# A minibinder for a Triticinae PfkB domain protein

The target is a carbohydrate kinase PfkB domain-containing protein from Triticinae.

Target sequence: MVPCDISMSNLSAALQDVNLLYLDGYSHEMALSVGKQADLMKIPILVDAEPERTKTELEHLLDLSSYIVCSGKFPEKWTSISCIPSALLEILVQYPRARFVIATLGENGCMMLE

Starting binder: SVREALEELEETMELFEEELGPRSGLFMIDVRVEDEEDYRIVREFLARMREKGFDAHFEEVSENVVEILLRKRSSS

Computed backbone of the complex, before any changes:
């Protein structure tokens, strides 16, 4: 049994004076718990949306996000839209709390949509 | 790989500092570590972050997975 509650007992203190929370989200229970606490404390959340996480887990983090960063493969996988700019627009429609989304394109830089 | 994940993290941190300005923040990153070389890469990364002024630690959260915690102090 993984004792997740030990880390949870200090969430408020860990987020004291924090003005941006970054989550990559591999640890579903921990990441969601920290994200929910940050949301209660009005701390903006940046989520790095990795395609390896389950849609159910990641969707909850994205719902809380002020900013979304993802790999270039994530937009089509998430939206079923093959055109990256169109897929990014759909992501912003699905997650209206997000102020912008960035897709990293490796050697080709990144694409940002507000 | 752990090296790629940490390089992507640094790029994201730089991008957001450029877009949003300096911010005090908390960064939580889970990475898979399979051997001593992966742990060495993590420890070297933490040392670099500490030299940049971060409070940097990691914890093992499950078998072969560590969670890196970075706290950036507020600019004065």
């Amino acid at each position: 049994m993984v004792p997740c509650d030990i880390s949870m007992s200090n969430l408020s203190a860990a987020l004291q004076d924090v003005n941006l929370l970054y989550l990559d989200g591999y640890s579903h229970e921990m990441a969601l718990s920290v994200g929910k606490q940050a949301d209660l404390m009005k701390i903006p959340i940046l989520v790095d949306a990795e395609p390896e996480r389950t849609k159910t887990e990641l969707e909850h983090l994205l719902d809380l996000s002020s900013y979304i960063v993802c790999s270039g493969k994530f937009p089509e996988k998430w939206t079923s839209i093959s055109c990256i700019p169109s897929a990014l627009l759909e992501i912003l429609v699905q997650y209206p709390r997000a102020r912008f989304v960035i897709a990293t394109l490796g050697e080709n830089g990144c694409m940002m949509l507000e | 790989s752990v090296r790629e994940a940490l390089e992507e993290l640094e790029e994201t941190m730089e991008l957001f500092e450029e877009e949003l300005g300096p911010r005090s923040g908390l960064f939580m990153i889970d990475v898979r570590v399979e051997d001593e070389e992966d742990y060495r890469i993590v420890r070297e990364f933490l040392a670099r972050m500490r030299e940049k002024g971060f409070d940097a630690h990691f914890e093992e959260v499950s078998e072969n997975v560590v969670e890196i915690l970075l706290r950036k102090r507020s600019s004065s």

All structures and binding effects here are model predictions, not experimental findings.

## The first helix, the loop and the first strand

Step 1 makes two substitutions in the binder, L to I at position 9 and V to G at position 31. Relative to the starting design, which is the first reference, the predicted interaction is neither stronger nor weaker. In the first helix, L9 rests against the target's Y22, while the branched I9 only grazes it. Position 31, in the first strand, has no lasting contact either way. Neither substitution is kept.

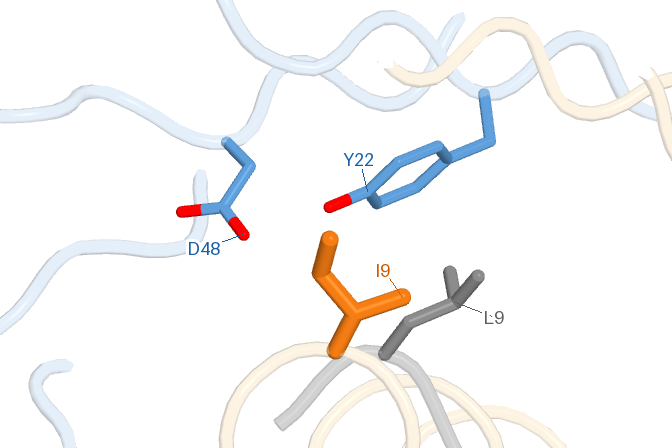
L to I at position 9 near the target's Y22 and D48, with the old side chain gray, the new one orange and target residues blue. Here and below, any dashes link polar atoms that lie close in one sampled model; the text goes by what most predictions agree on, which may be fewer bonds.

Step 2 is R to L at position 23, and its predicted effect is to boost binding. In this loop, R23 brushes the target's N19 and L20, and L23 brushes only the latter, so local contacts explain little. The gain may come from the binder settling differently: its L26 now reaches the target's L15, its H57 reaches C4 and its V65 reaches Y26, although its S24 gives up some hydrogen bonding. This design becomes the reference.

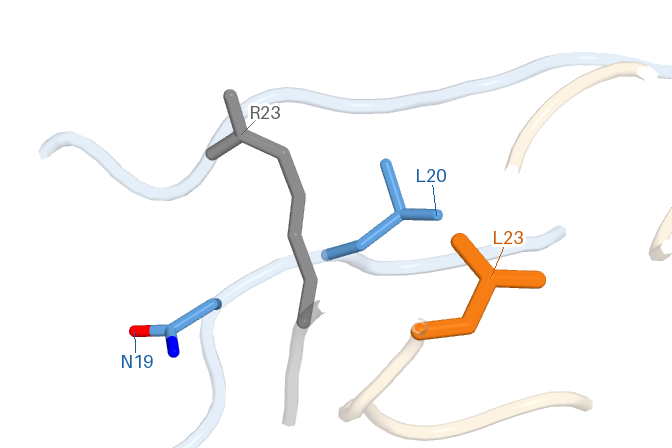
R to L at position 23, beside the target's N19 and L20.

With L to F at position 26 in step 3, modelled affinity increases. This first-strand residue pairs its backbone with the target's L20 and Y22 and points its side chain toward I6, L15, V18 and L21. F26 keeps all of that and also reaches M8, suggesting that the larger ring fills this hydrophobic pocket more completely. The binder's D55 and H57 also come to lie against the target's I6. F26 is carried forward.

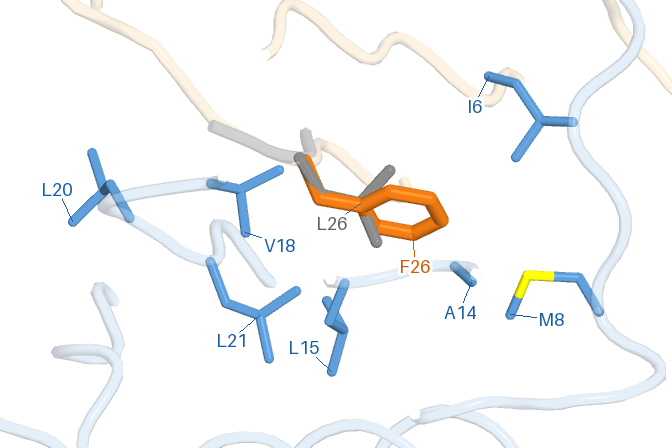
L to F at position 26, among the target's I6, M8, L15, V18 and L21.

Step 4, S to N at position 24: predicted binding is down against the reference. In the loop, S24 hydrogen-bonds to the target's N19 and pairs backbones with N19 and L20. N24 still bonds to N19 and adds the backbone of D17, but loses L20. Elsewhere, the binder's F26 slips off the target's M8, and its D55 and H57 leave I6. The longer amide probably pulls the loop out of position, so S24 stays.

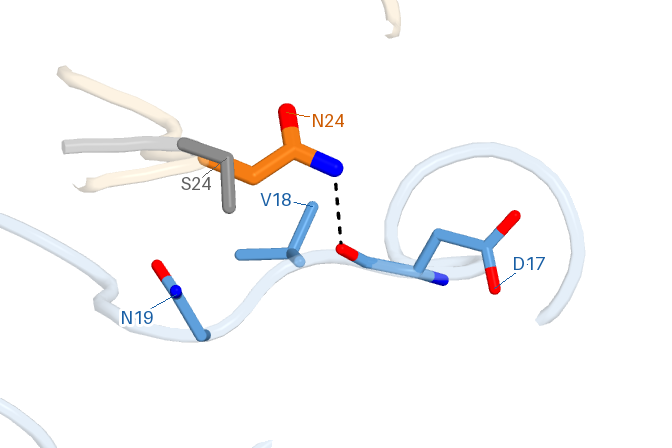
S to N at position 24, with the target's D17, V18 and N19.

In step 5, R to I at position 32 leaves the computed interaction about as strong as the reference's. Neither side chain at this first-strand position holds a contact with the target, so the added hydrophobic surface seems to have nothing to cover. A new contact between the binder's M28 and the target's M30 brings no evident benefit, and R32 remains.

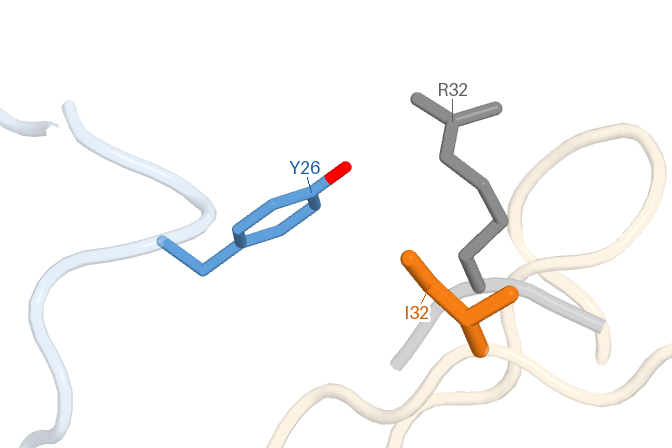
R to I at position 32, with the target's Y26.

## The second and third strands

Step 6 substitutes F to Y at position 58, which is predicted to leave binding as it was. This second-strand residue does not engage the target in either form, so the added hydroxyl finds no partner there. The reference is unchanged.

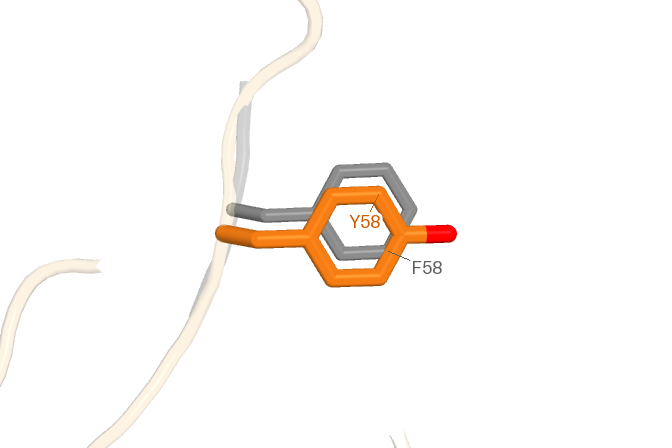
F to Y at position 58, with no target residue close enough to draw.

After R to Y at position 73 in step 7, affinity is expected to fall sharply. From the third strand, R73 hydrogen-bonds to the backbone of the target's A13 and Q16 and lies along D17. Y73 merely skims Q16 and D17. Arginine is long and flexible, and its tip can donate to several backbone carbonyls, which a tyrosine is unlikely to match. The binder's F26 also loses the target's I6 and M8, and its L20 loses Y67. R73 is retained.

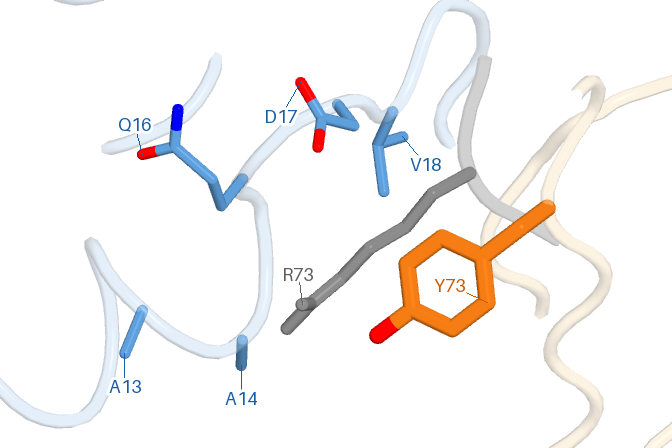
R to Y at position 73, near the target's A13, Q16 and D17.

Step 8, E to F at position 67: modelled binding is far down against the reference. E67, also in the third strand, has no stable contact in this reference, whereas F67 packs against the target's M30. However, the binder's F26 loses I6 and M8, its S24 loses backbone pairing with the target's L20, and its E8 moves near the like-charged D48. The rigid ring may gain its contact by shifting the binder away from more useful ones. The substitution is dropped.

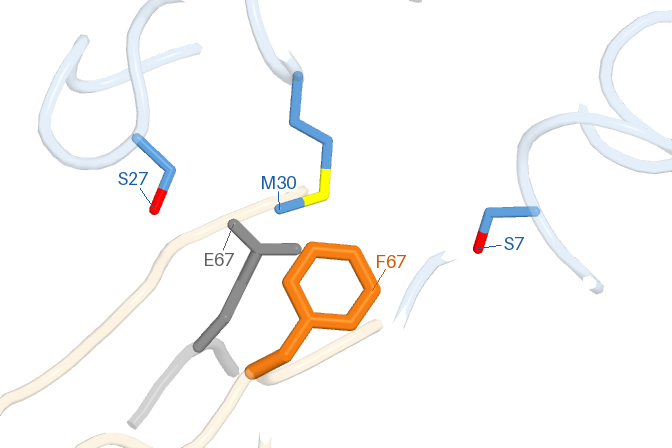
E to F at position 67, with the target's S7, S27 and M30.

## The helices and the neighboring sheet

Step 9 combines L to F at position 9 with D to T at position 30, and the predicted interaction is stronger than the reference's. F9 lies against the target's Y22, as leucine does, now ring against ring. In the first strand, D30 sits close to the target's D24, another negative charge. T30 removes that pairing and adds a side-chain hydrogen bond to D24, while keeping the backbone bond and the packing on Y26. The binder's E67 also gains a hydrogen bond to the target's H28. Charge relief is a plausible cause, but the substitutions cannot be credited separately. Both enter the reference.

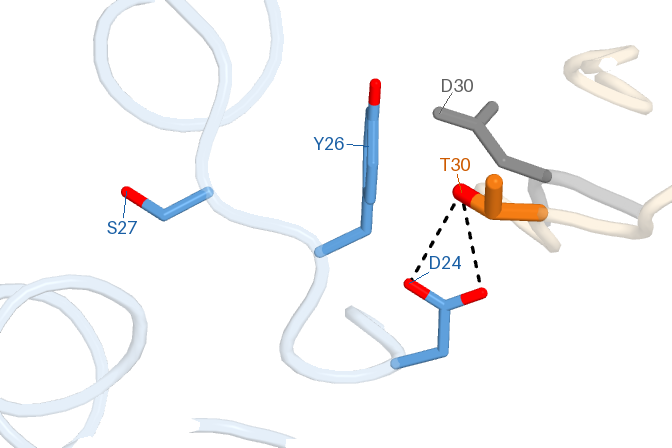
D to T at position 30, beside the target's D24, Y26 and S27.

What L to A at position 20 does in step 10 is reduce computed binding. The binder's L20, in the first helix, covers the target's Y67, which alanine is too short to reach. The nearby F16 also shifts, touching the target's L20 but losing V69 and I102. The leucine probably helps seat the helix on this hydrophobic surface, and it stays.

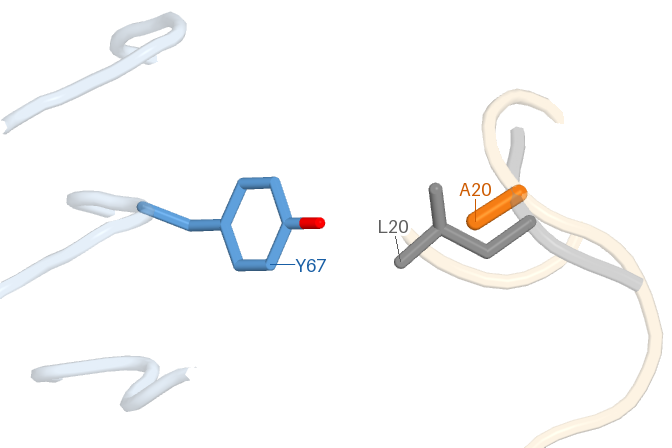
L to A at position 20, next to the target's Y67.

With Y to F at position 39 in step 11, affinity is expected to stay put. This second-helix position makes no steady contact with the target, with or without the hydroxyl. The reference keeps Y39.

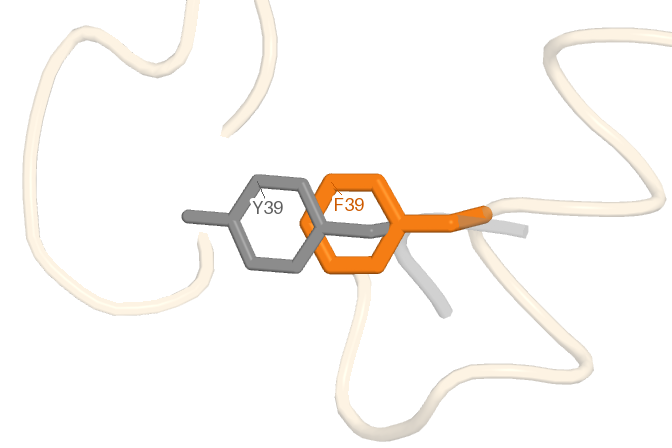
Y to F at position 39, with no target residue in drawing range.

Step 12, E to V at position 19 together with E to R at position 67: predicted binding is flat. In the first helix, E19 only brushes the target's M112, while V19 packs against F100. R67 gives up the glutamate's hydrogen bond to the target's H28 and grazes S27 and M30. A gain and a loss may cancel, or both may be minor. In this pairing, flexible arginine appears easier to accommodate at position 67 than the ring in step 8. Neither substitution is adopted.

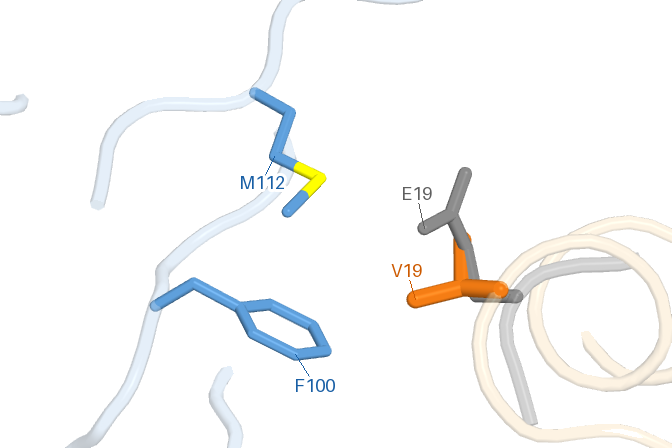
E to V at position 19, with the target's F100 and M112.

## Contacts with the target's N-terminal loop and strands

In step 13, H to V at position 57 makes the modelled interaction neither stronger nor weaker. From the second strand, H57 touches the target's C4 and I6, while the smaller V57 keeps only I6. The contact with C4 therefore looks dispensable, though new hydrogen bonding between the binder's S24 and the target's N19 could be compensating. H57 stays.

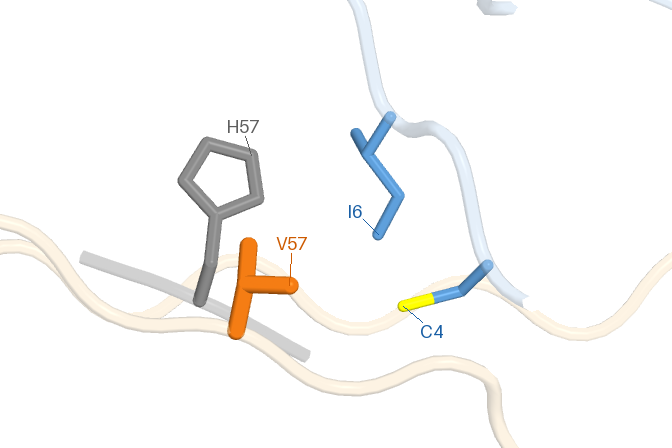
H to V at position 57, beside the target's C4 and I6.

Step 14 is F to I at position 16, and it leaves predicted binding essentially as it was. From the first helix, F16 spreads across the target's L46, Y67, V69, F100 and I102, whereas I16 holds only L46. The contacts do not explain why so much packing can go at no clear cost. The reference keeps F16.

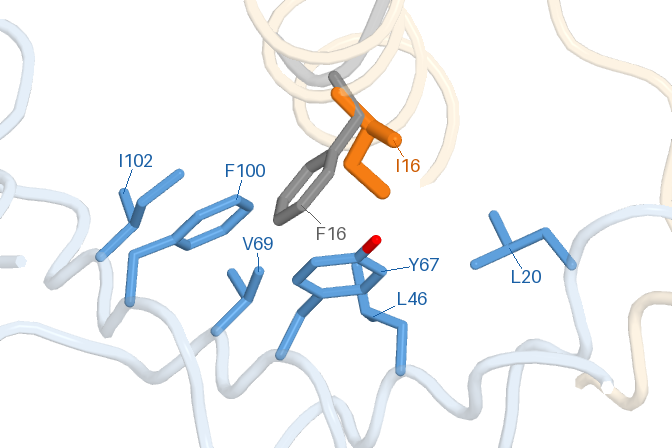
F to I at position 16, facing the target's L46, Y67, V69, F100 and I102.

With R to V at position 71 in step 15, computed affinity decreases. R71, in the third strand, lays its side chain against the target's I6 and V18 and hydrogen-bonds to the backbone of A14. Valine does neither, and the binder's F26 also loses the target's V18. The site seems to need both reach and a hydrogen-bond donor, so R71 remains.

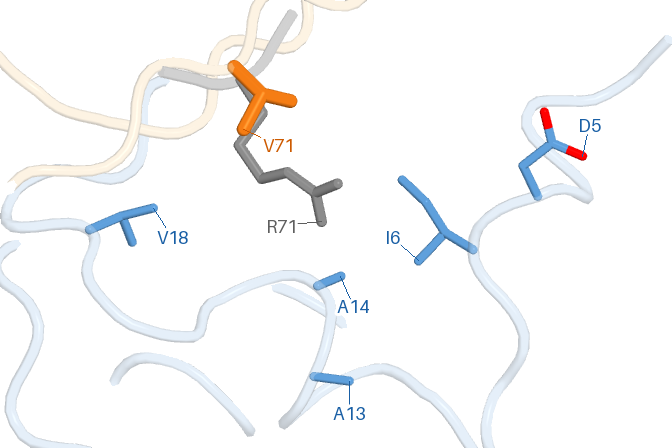
R to V at position 71, near the target's I6, A14 and V18.

Step 16, D to E at position 55: modelled binding is level with the reference. Both acids pack against the target's I6 from the second strand, and the extra methylene brings no new contact. D55 is retained.

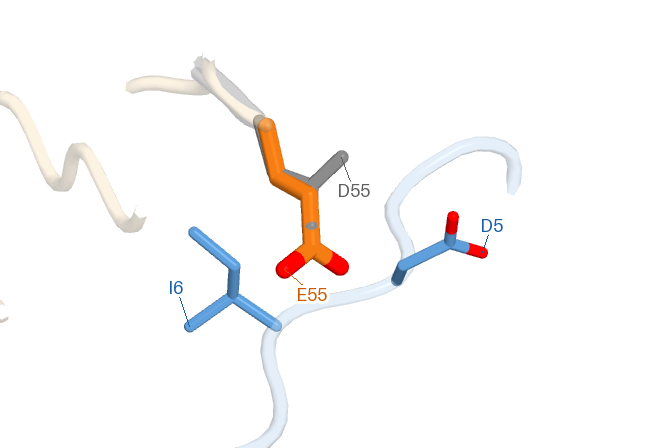
D to E at position 55, with the target's D5 and I6.

In step 17, I to V at position 29 leaves the predicted interaction at about the same strength. Both side chains rest on the target's Y22 from the first strand, so the smaller branched residue appears sufficient. The reference keeps I29.

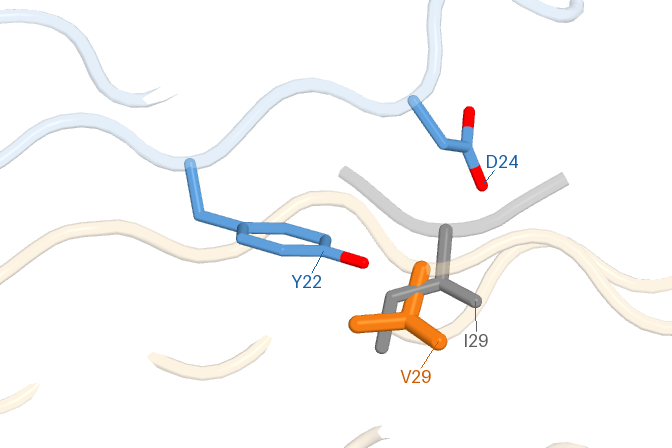
I to V at position 29, with the target's Y22 and D24.

## What the target favors

The best design is the one from step 9, carrying F9, L23, F26 and T30. It is predicted to bind far better than the start, with a confidently modelled interface.

Final binder: SVREALEEFEETMELFEEELGPLSGFFMITVRVEDEEDYRIVREFLARMREKGFDAHFEEVSENVVEILLRKRSSS

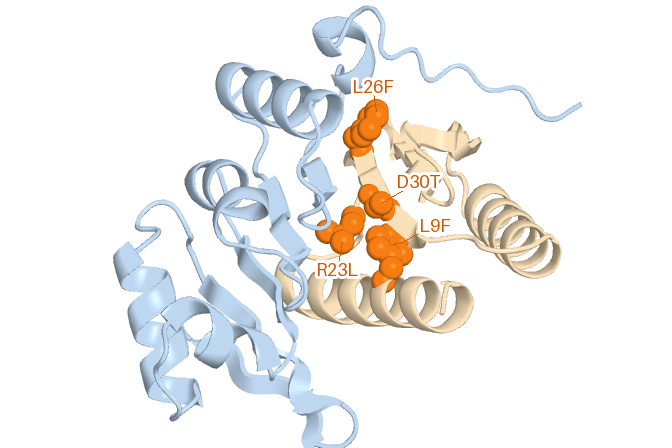
The final complex, with the target pale blue, the binder pale orange and side chains that differ from the start as orange spheres.

The predictions favor a binder strand whose residues 26 and 28 pair backbones with the target's L20 and Y22, with phenylalanine at 26 filling the pocket of I6, M8, L15, V18 and L21. They favor arginines at binder positions 71 and 73 to reach the target backbone at A13, A14 and Q16. The binder's loop does better with leucine at 23 and a small serine at 24, and its first helix with leucine at 20 covering the target's Y67. Neutral threonine at 30, facing the target's D24, and phenylalanine at 9, against Y22, are favored as a pair.

Binder positions 16, 29 and 57 tolerate the smaller hydrophobic residues tried, and the substitutions at 32, 39, 55 and 58 make little predicted difference. The predictions argue against replacing either arginine with the uncharged residues tried, shortening position 20, lengthening position 24 or placing phenylalanine at 67. A new contact is a poor trade when it comes with F26 slipping in its pocket.